# A minibinder for a SmpA/OmlA domain

The surface covered here is the exposed edge of a β-sheet, together with neighbouring side chains, on a SmpA/OmlA domain-containing lipoprotein from Rhodospirillaceae. An 85-residue minibinder lays a strand along this edge and rests its fourth helix beside it. All structures and outcomes below are model predictions, untested by experiment.

Target sequence: MRMEQFKTLTPDDVVGLLGSPSAVTLRGMATIWEYRGKACTFYISFYPEIPGDKLRVLGVEIDGGIAETLCLNRLRESGRPHGR

Starting binder: GRLLREITDKLIAEVASRLAAKGYVDEAELERIFGKKLSKSELVAAARRIAQILFEQGVDAEIRLENGKLSLLPPEDEEWRRRRR

Modelled complex:
Amino acid sequence: MRMEQFKTLTPDDVVGLLGSPSAVTLRGMATIWEYRGKACTFYISFYPEIPGDKLRVLGVEIDGGIAETLCLNRLRESGRPHGR
Amino acid sequence: GRLLREITDKLIAEVASRLAAKGYVDEAELERIFGKKLSKSELVAAARRIAQILFEQGVDAEIRLENGKLSLLPPEDEEWRRRRR
């Protein structure tokens, strides 16, 4: 799983990939979702399309010391009730 | 409609007042105020409206929603904000 896969997704699409975010922050026109893992935090910034209120991913960022694919794969596993 | 919007705005203003007074509003308070459990999308929409109300009152606030609870964030995290521009 790579960050490029998130571009222009809707919130429902992101929930389908990672489950619910750990936290949501509202800043200006942005809605920022946080996915906290033990060694990384993944941030997704949504902005509304004009006209209307449909949110789409505009930016993504990983903060932490591990590889992007490892971070995202671990977050996907944490967001699902079927831990294997 | 317009009537639903007026009722919702009154309830959202009450949440904004509590948020400004103590810095958070938990899930139980939100359910009591709105008379139902809000979905995550409803909570996000309410939080955005609250941010607008606080801004109009001169409060520059960032609002965090976590585990059904709303919180005001202090501006202490300026470094991570720069990375998100």

Binder residues I63 and L65 pair through their backbones with target L26 and V24. Each candidate is made from the running best, initially this design, and compared with it.

## The paired strand and its surroundings

The first candidate is V44A+R64K. Binder V44, in the fourth helix, grazes target V24 and L26, while R64, on the strand, forms a salt bridge with target E34 near the like-charged R36. Predicted binding is weaker. The model finds no reliable placement for the binder, and neither change can be blamed individually.

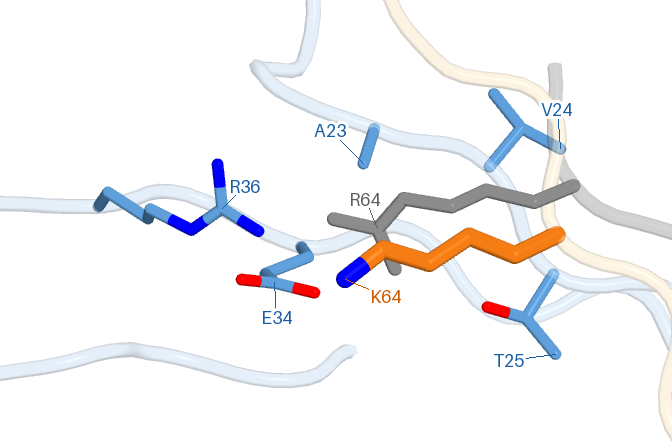
R64K is shown near target T25, E34 and R36, with the old side chain gray, the new one orange and target residues blue. Only one of the repeated predictions is pictured each time, with dashes for its possible hydrogen bonds; a bond that most other predictions lack is treated as absent in the text.

L65W alters the strand residue whose backbone hydrogen-bonds to target V24. This candidate also scores below the start. Its docking is uncertain, perhaps because the bulky indole cannot fit where the strands pair.

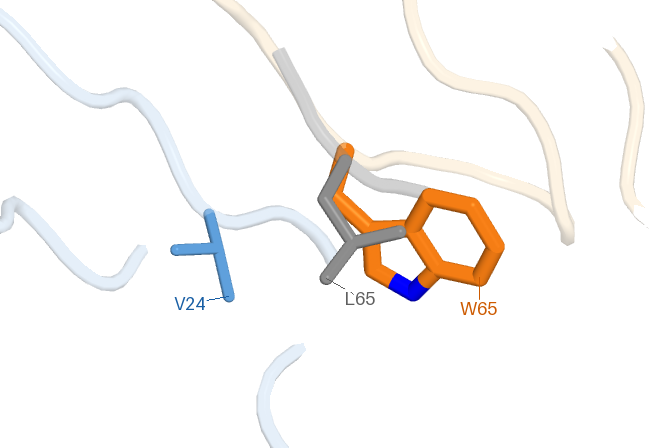
L65W is shown beside target V24.

E66W+R84Y replaces binder E66, which touches target A23 and forms a salt bridge with R36, and loop residue R84, which brushes target R27. The predicted loss is large. No dependable complex emerges, though removing the salt bridge is a plausible contributor.

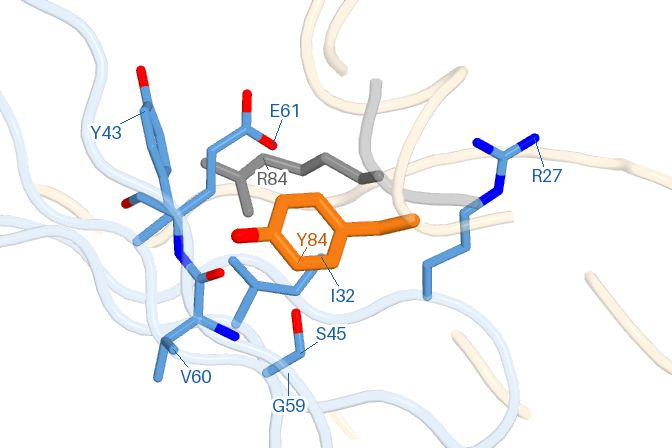
R84Y is shown with target residues including R27, I32 and Y43.

## The fourth and fifth helices

R81I changes a fifth-helix residue with no persistent target contact. Predicted binding is essentially unchanged. Isoleucine makes no lasting contact either, and the starting design remains the running best.

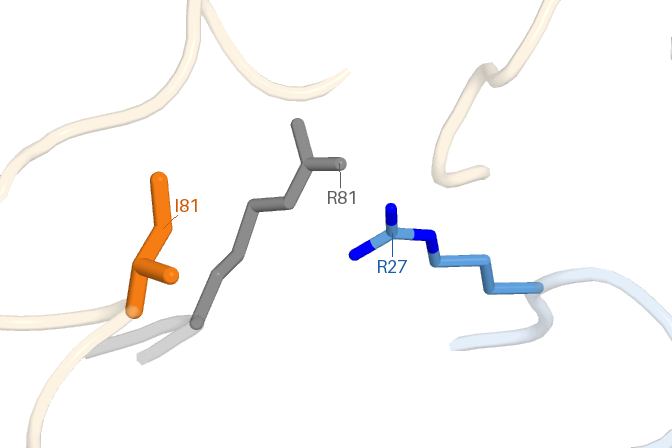
R81I is shown with target R27.

S41L+E79F changes residues in the fourth and fifth helices, neither in steady contact with the target. The candidate is a better predicted binder and becomes the running best. L41 meets target V15 and W33, while F79 stays unengaged. Binder K40 also gains a hydrogen bond to the backbone of target P21, V44 settles against V24, and R48 reaches L55. Burial of nonpolar surface by leucine is the likely benefit, although the pair does not isolate it.

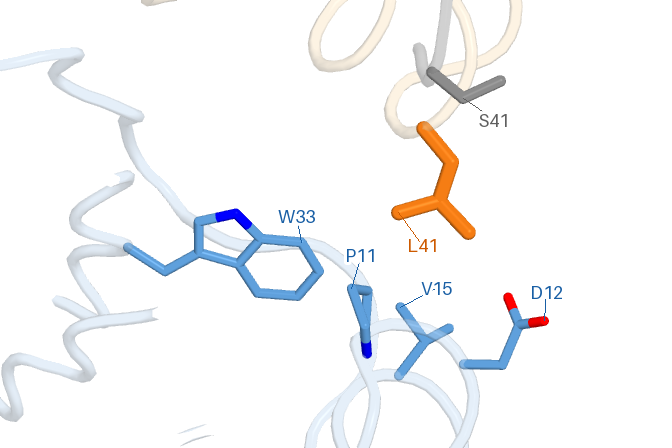
S41L is shown with target P11, D12, V15 and W33.

## Charged residues at the interface

E66W, now alone, removes the glutamate that touches target A23 and pairs with R36. It underperforms in silico. Tryptophan lies against target S22 and A23, but the salt bridge is gone, and binder L41 and R48 lose their contacts with W33 and L26, respectively. The ring apparently cannot compensate for the lost charge pair.

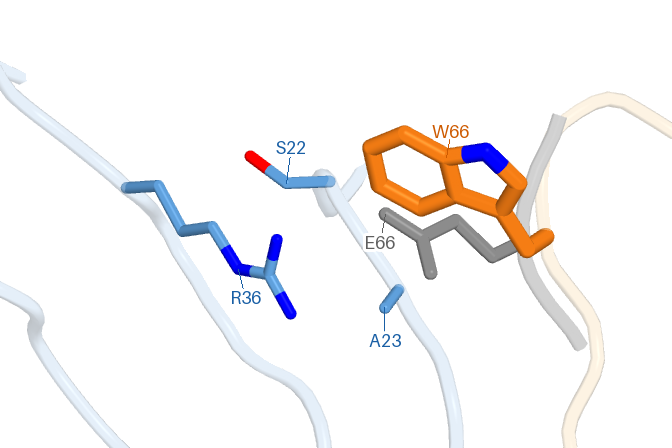
E66W is shown with target S22, A23 and R36.

R48E reverses the charge of a fourth-helix residue that rests against target L26 and L55. It scores about level with the running best and is not kept. Glutamate retains L26 but not L55, while the binder's K40 hydrogen bond and the contact of L41 with target W33 disappear. These contacts do not explain the neutral result, but a positive charge seems dispensable in this background.

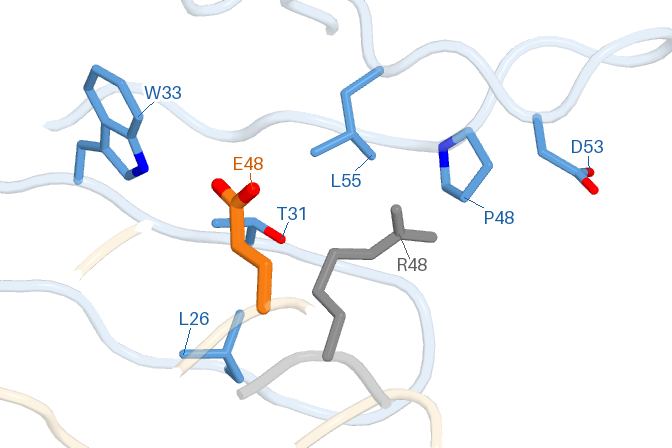
R48E is shown with target residues including L26, D53 and L55.

## The surface around target P21 and the strand edge

K40F replaces the fourth-helix lysine that touches target P21 and hydrogen-bonds to its backbone. Predicted binding is much stronger, and this becomes the running best. The phenyl ring nestles among target V15, S20, P21, V24 and W33. Binder L41 now reaches target P11 and D12, although V44 loses its close contact with V24. Covering this largely hydrophobic patch is probably worth far more than an exposed hydrogen bond, for which water competes.

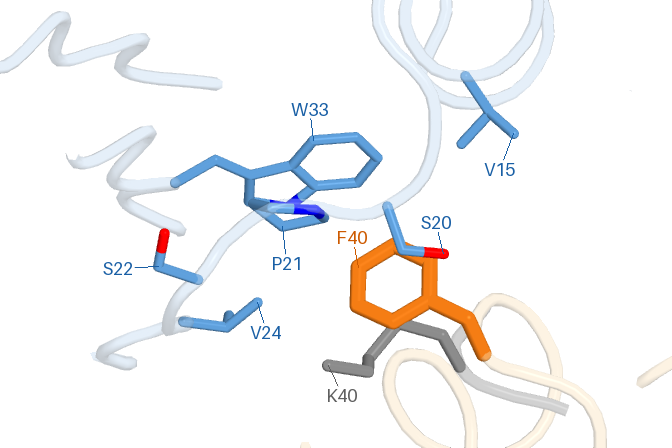
K40F is shown with target V15, S20, P21, V24 and W33.

F40N+R64Y replaces that ring along with binder R64, which now hydrogen-bonds to target T25 as well as pairing with E34. The candidate is a far poorer predicted binder. N40 offers only a hydrogen bond to target S20, while Y64 touches A23 and hydrogen-bonds to R36. Binder L41 leaves target P11 and D12, and a salt bridge that the running best has between binder R48 and target D53 breaks. Uncovering the hydrophobic patch is a likely cost, but the two changes cannot be separated.

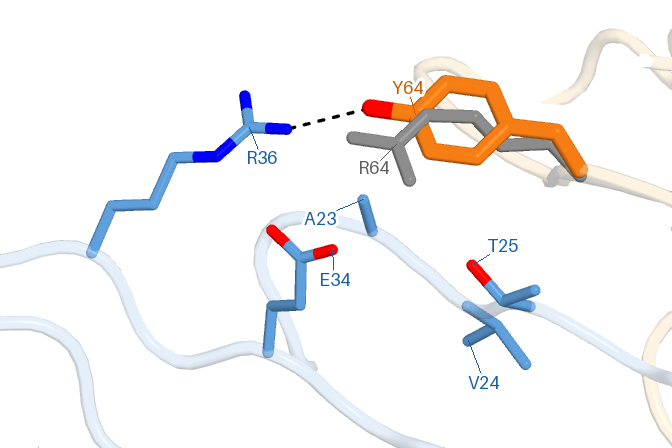
R64Y is shown with target A23, T25, E34 and R36.

R64K alone changes the same partner of target T25 and E34. The predicted effect is negligible, and the running best stands. Lysine loses both interactions and stays near the like-charged target R36, so those polar contacts appear to add little net benefit. This casts suspicion on V44A in the first candidate, although the background there differs.

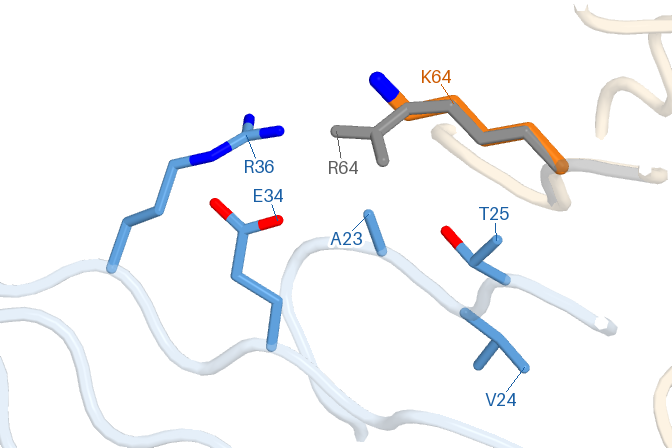
R64K is shown with target T25, E34 and R36.

F40R puts a charged side chain in place of the ring covering target V15, S20, P21, V24 and W33. It scores far below the running best. Arginine hydrogen-bonds to target S20 and the P21 backbone, and the binder shifts. Binder W80 and R83 gain contacts, but L41 loses target P11 and D12, and R48 loses D53. Like lysine and asparagine, arginine seems to reach the polar rim while leaving the nonpolar centre uncovered.

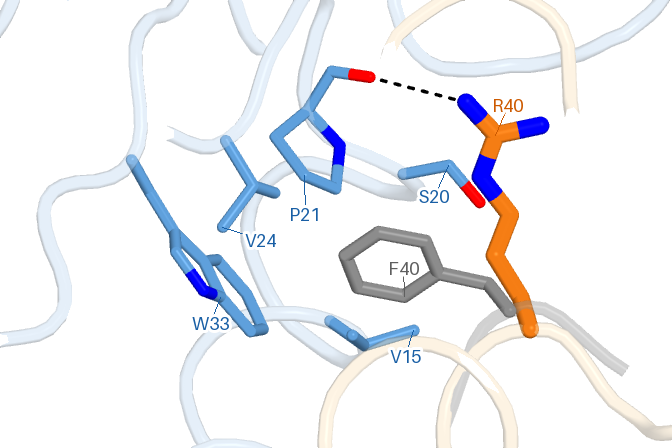
F40R is shown with target V15, S20, P21, V24 and W33.

E66D shortens the binder's acidic side chain that touches target A23 and pairs with R36. The result is a predicted loss. Aspartate keeps A23 but forms no salt bridge, and a new contact between binder A47 and target L26 does not make up for it. Together with E66W, this suggests that the position needs both negative charge and reach.

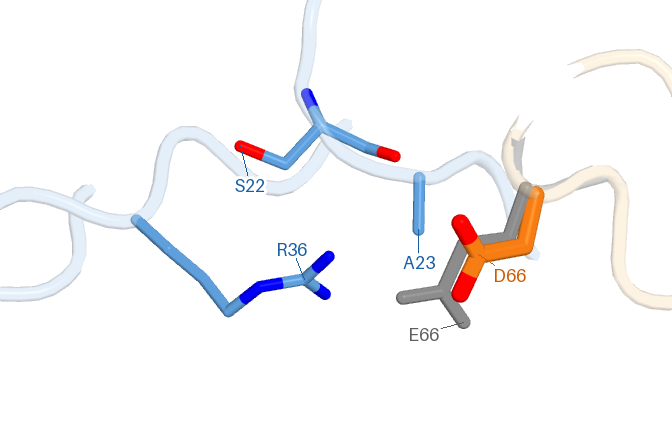
E66D is shown with target S22, A23 and R36.

## The fourth helix and the surfaces around target L26 and W33

Q52I+I63V changes binder Q52, a helix residue without a regular target partner, and I63, which meets target L26 through backbone and side chain. Predicted binding stays about the same, and the pair is not adopted. V63 preserves both interactions, and I52 touches target M29. The binder repositions, with A51 meeting target L26, F79 meeting Y43, and D60 replacing E62 in a salt bridge with R27. The exchanges may simply balance.

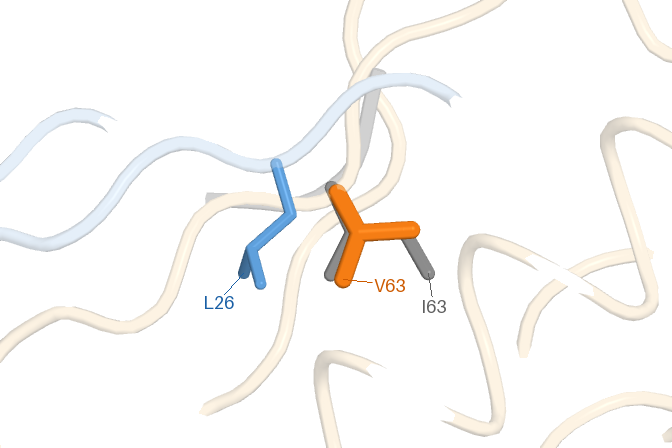
I63V is shown beside target L26.

L41S restores the original serine where leucine touches target P11, D12 and W33. Predicted binding weakens. Serine holds no stable contact, and binder F40 loses target S20, though A47 gains L26. This reversal isolates a contribution from leucine, probably as a hydrophobic companion to F40.

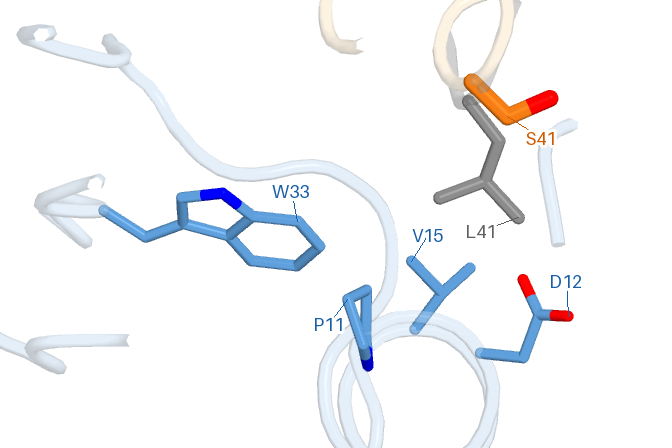
L41S is shown with target P11, D12, V15 and W33.

V44I+A47P changes fourth-helix residues in only glancing contact, V44 with target V24 and T31, and A47 with L26. The candidate underperforms badly in silico. I44 reaches target W33, while P47 still only skims L26. Binder L41 loses W33, R48 loses L55, and I63 loses its side-chain contact with L26. Proline lacks the backbone NH needed for helical hydrogen bonding and may distort the helix, but crowding by isoleucine could also contribute.

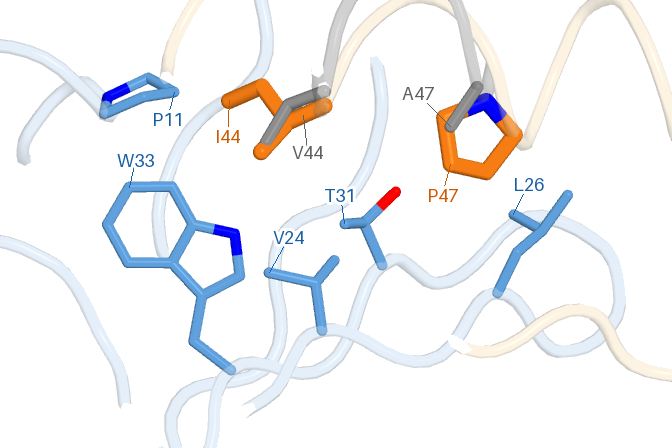
V44I+A47P is shown with target P11, V24, L26, T31 and W33.

L41H substitutes a polar ring for the leucine against target P11, D12 and W33. It is a poorer predicted binder. Histidine finds no lasting partner, binder F40 loses target V15 and S20, and the salt bridge from R48 to target D53 disappears. Since serine also falls short, nonpolar character and shape seem to matter more than bulk alone.

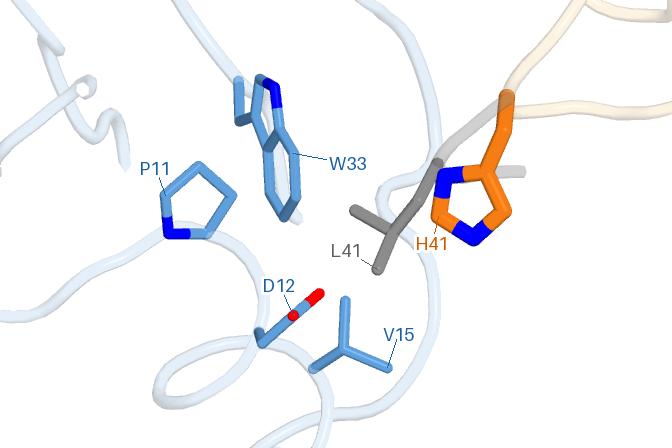
L41H is shown with target P11, D12, V15 and W33.

R48K keeps the charge of the binder residue that lies against target L26 and L55 and pairs with D53. It scores below the running best. Lysine retains only L55, so arginine's longer reach may let it serve L26 and D53 together. The neutral R48E result is compatible with this: glutamate keeps L26, and that earlier background has no D53 bridge to lose.

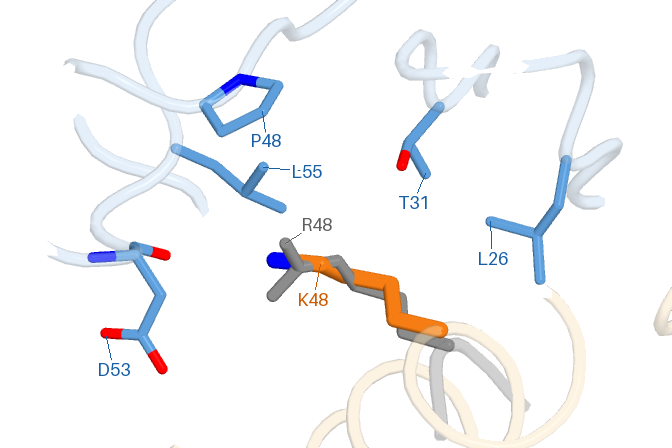
R48K is shown with target L26, D53 and L55.

## The complete interface

The best design overall carries K40F+S41L+E79F. It is a far better predicted binder than the start, and its interface is modelled with confidence.

Final binder: GRLLREITDKLIAEVASRLAAKGYVDEAELERIFGKKLSFLELVAAARRIAQILFEQGVDAEIRLENGKLSLLPPEDEFWRRRRR

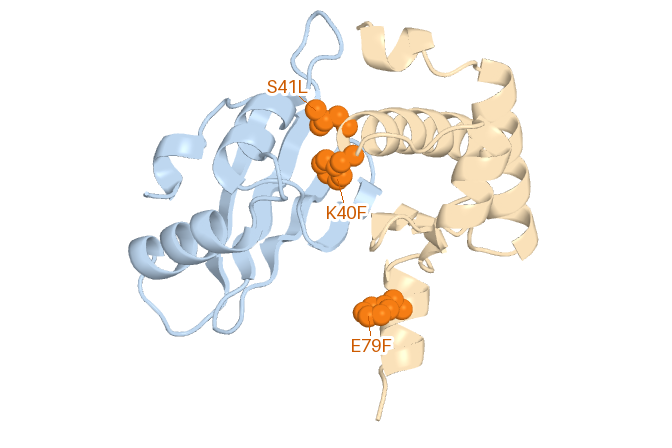
The final complex is shown with the target pale blue, the binder pale orange and the side chains that differ from the start as orange spheres.

The predictions favor a paired strand supported by a hydrophobic helix face. Binder I63 and L65 hold the strand against target L26 and V24, with E62 pairing with R27. On the helix, position 40 is best served by phenylalanine over target V15, P21, V24 and W33, and position 41 by leucine against P11, D12 and W33. The preferred charged residues are long ones: glutamate at 66 for target R36, and arginine at 48 for L26, L55 and D53. Binder position 64 tolerates lysine, position 81 tolerates isoleucine, and F79 has no demonstrated role.

The same predictions argue against polar or charged residues at binder positions 40 and 41, tryptophan at 65 or 66, and shorter versions of the charges at 48 and 66. Proline within the fourth helix and changes of size at 44 also warrant caution, though these appear only in combinations.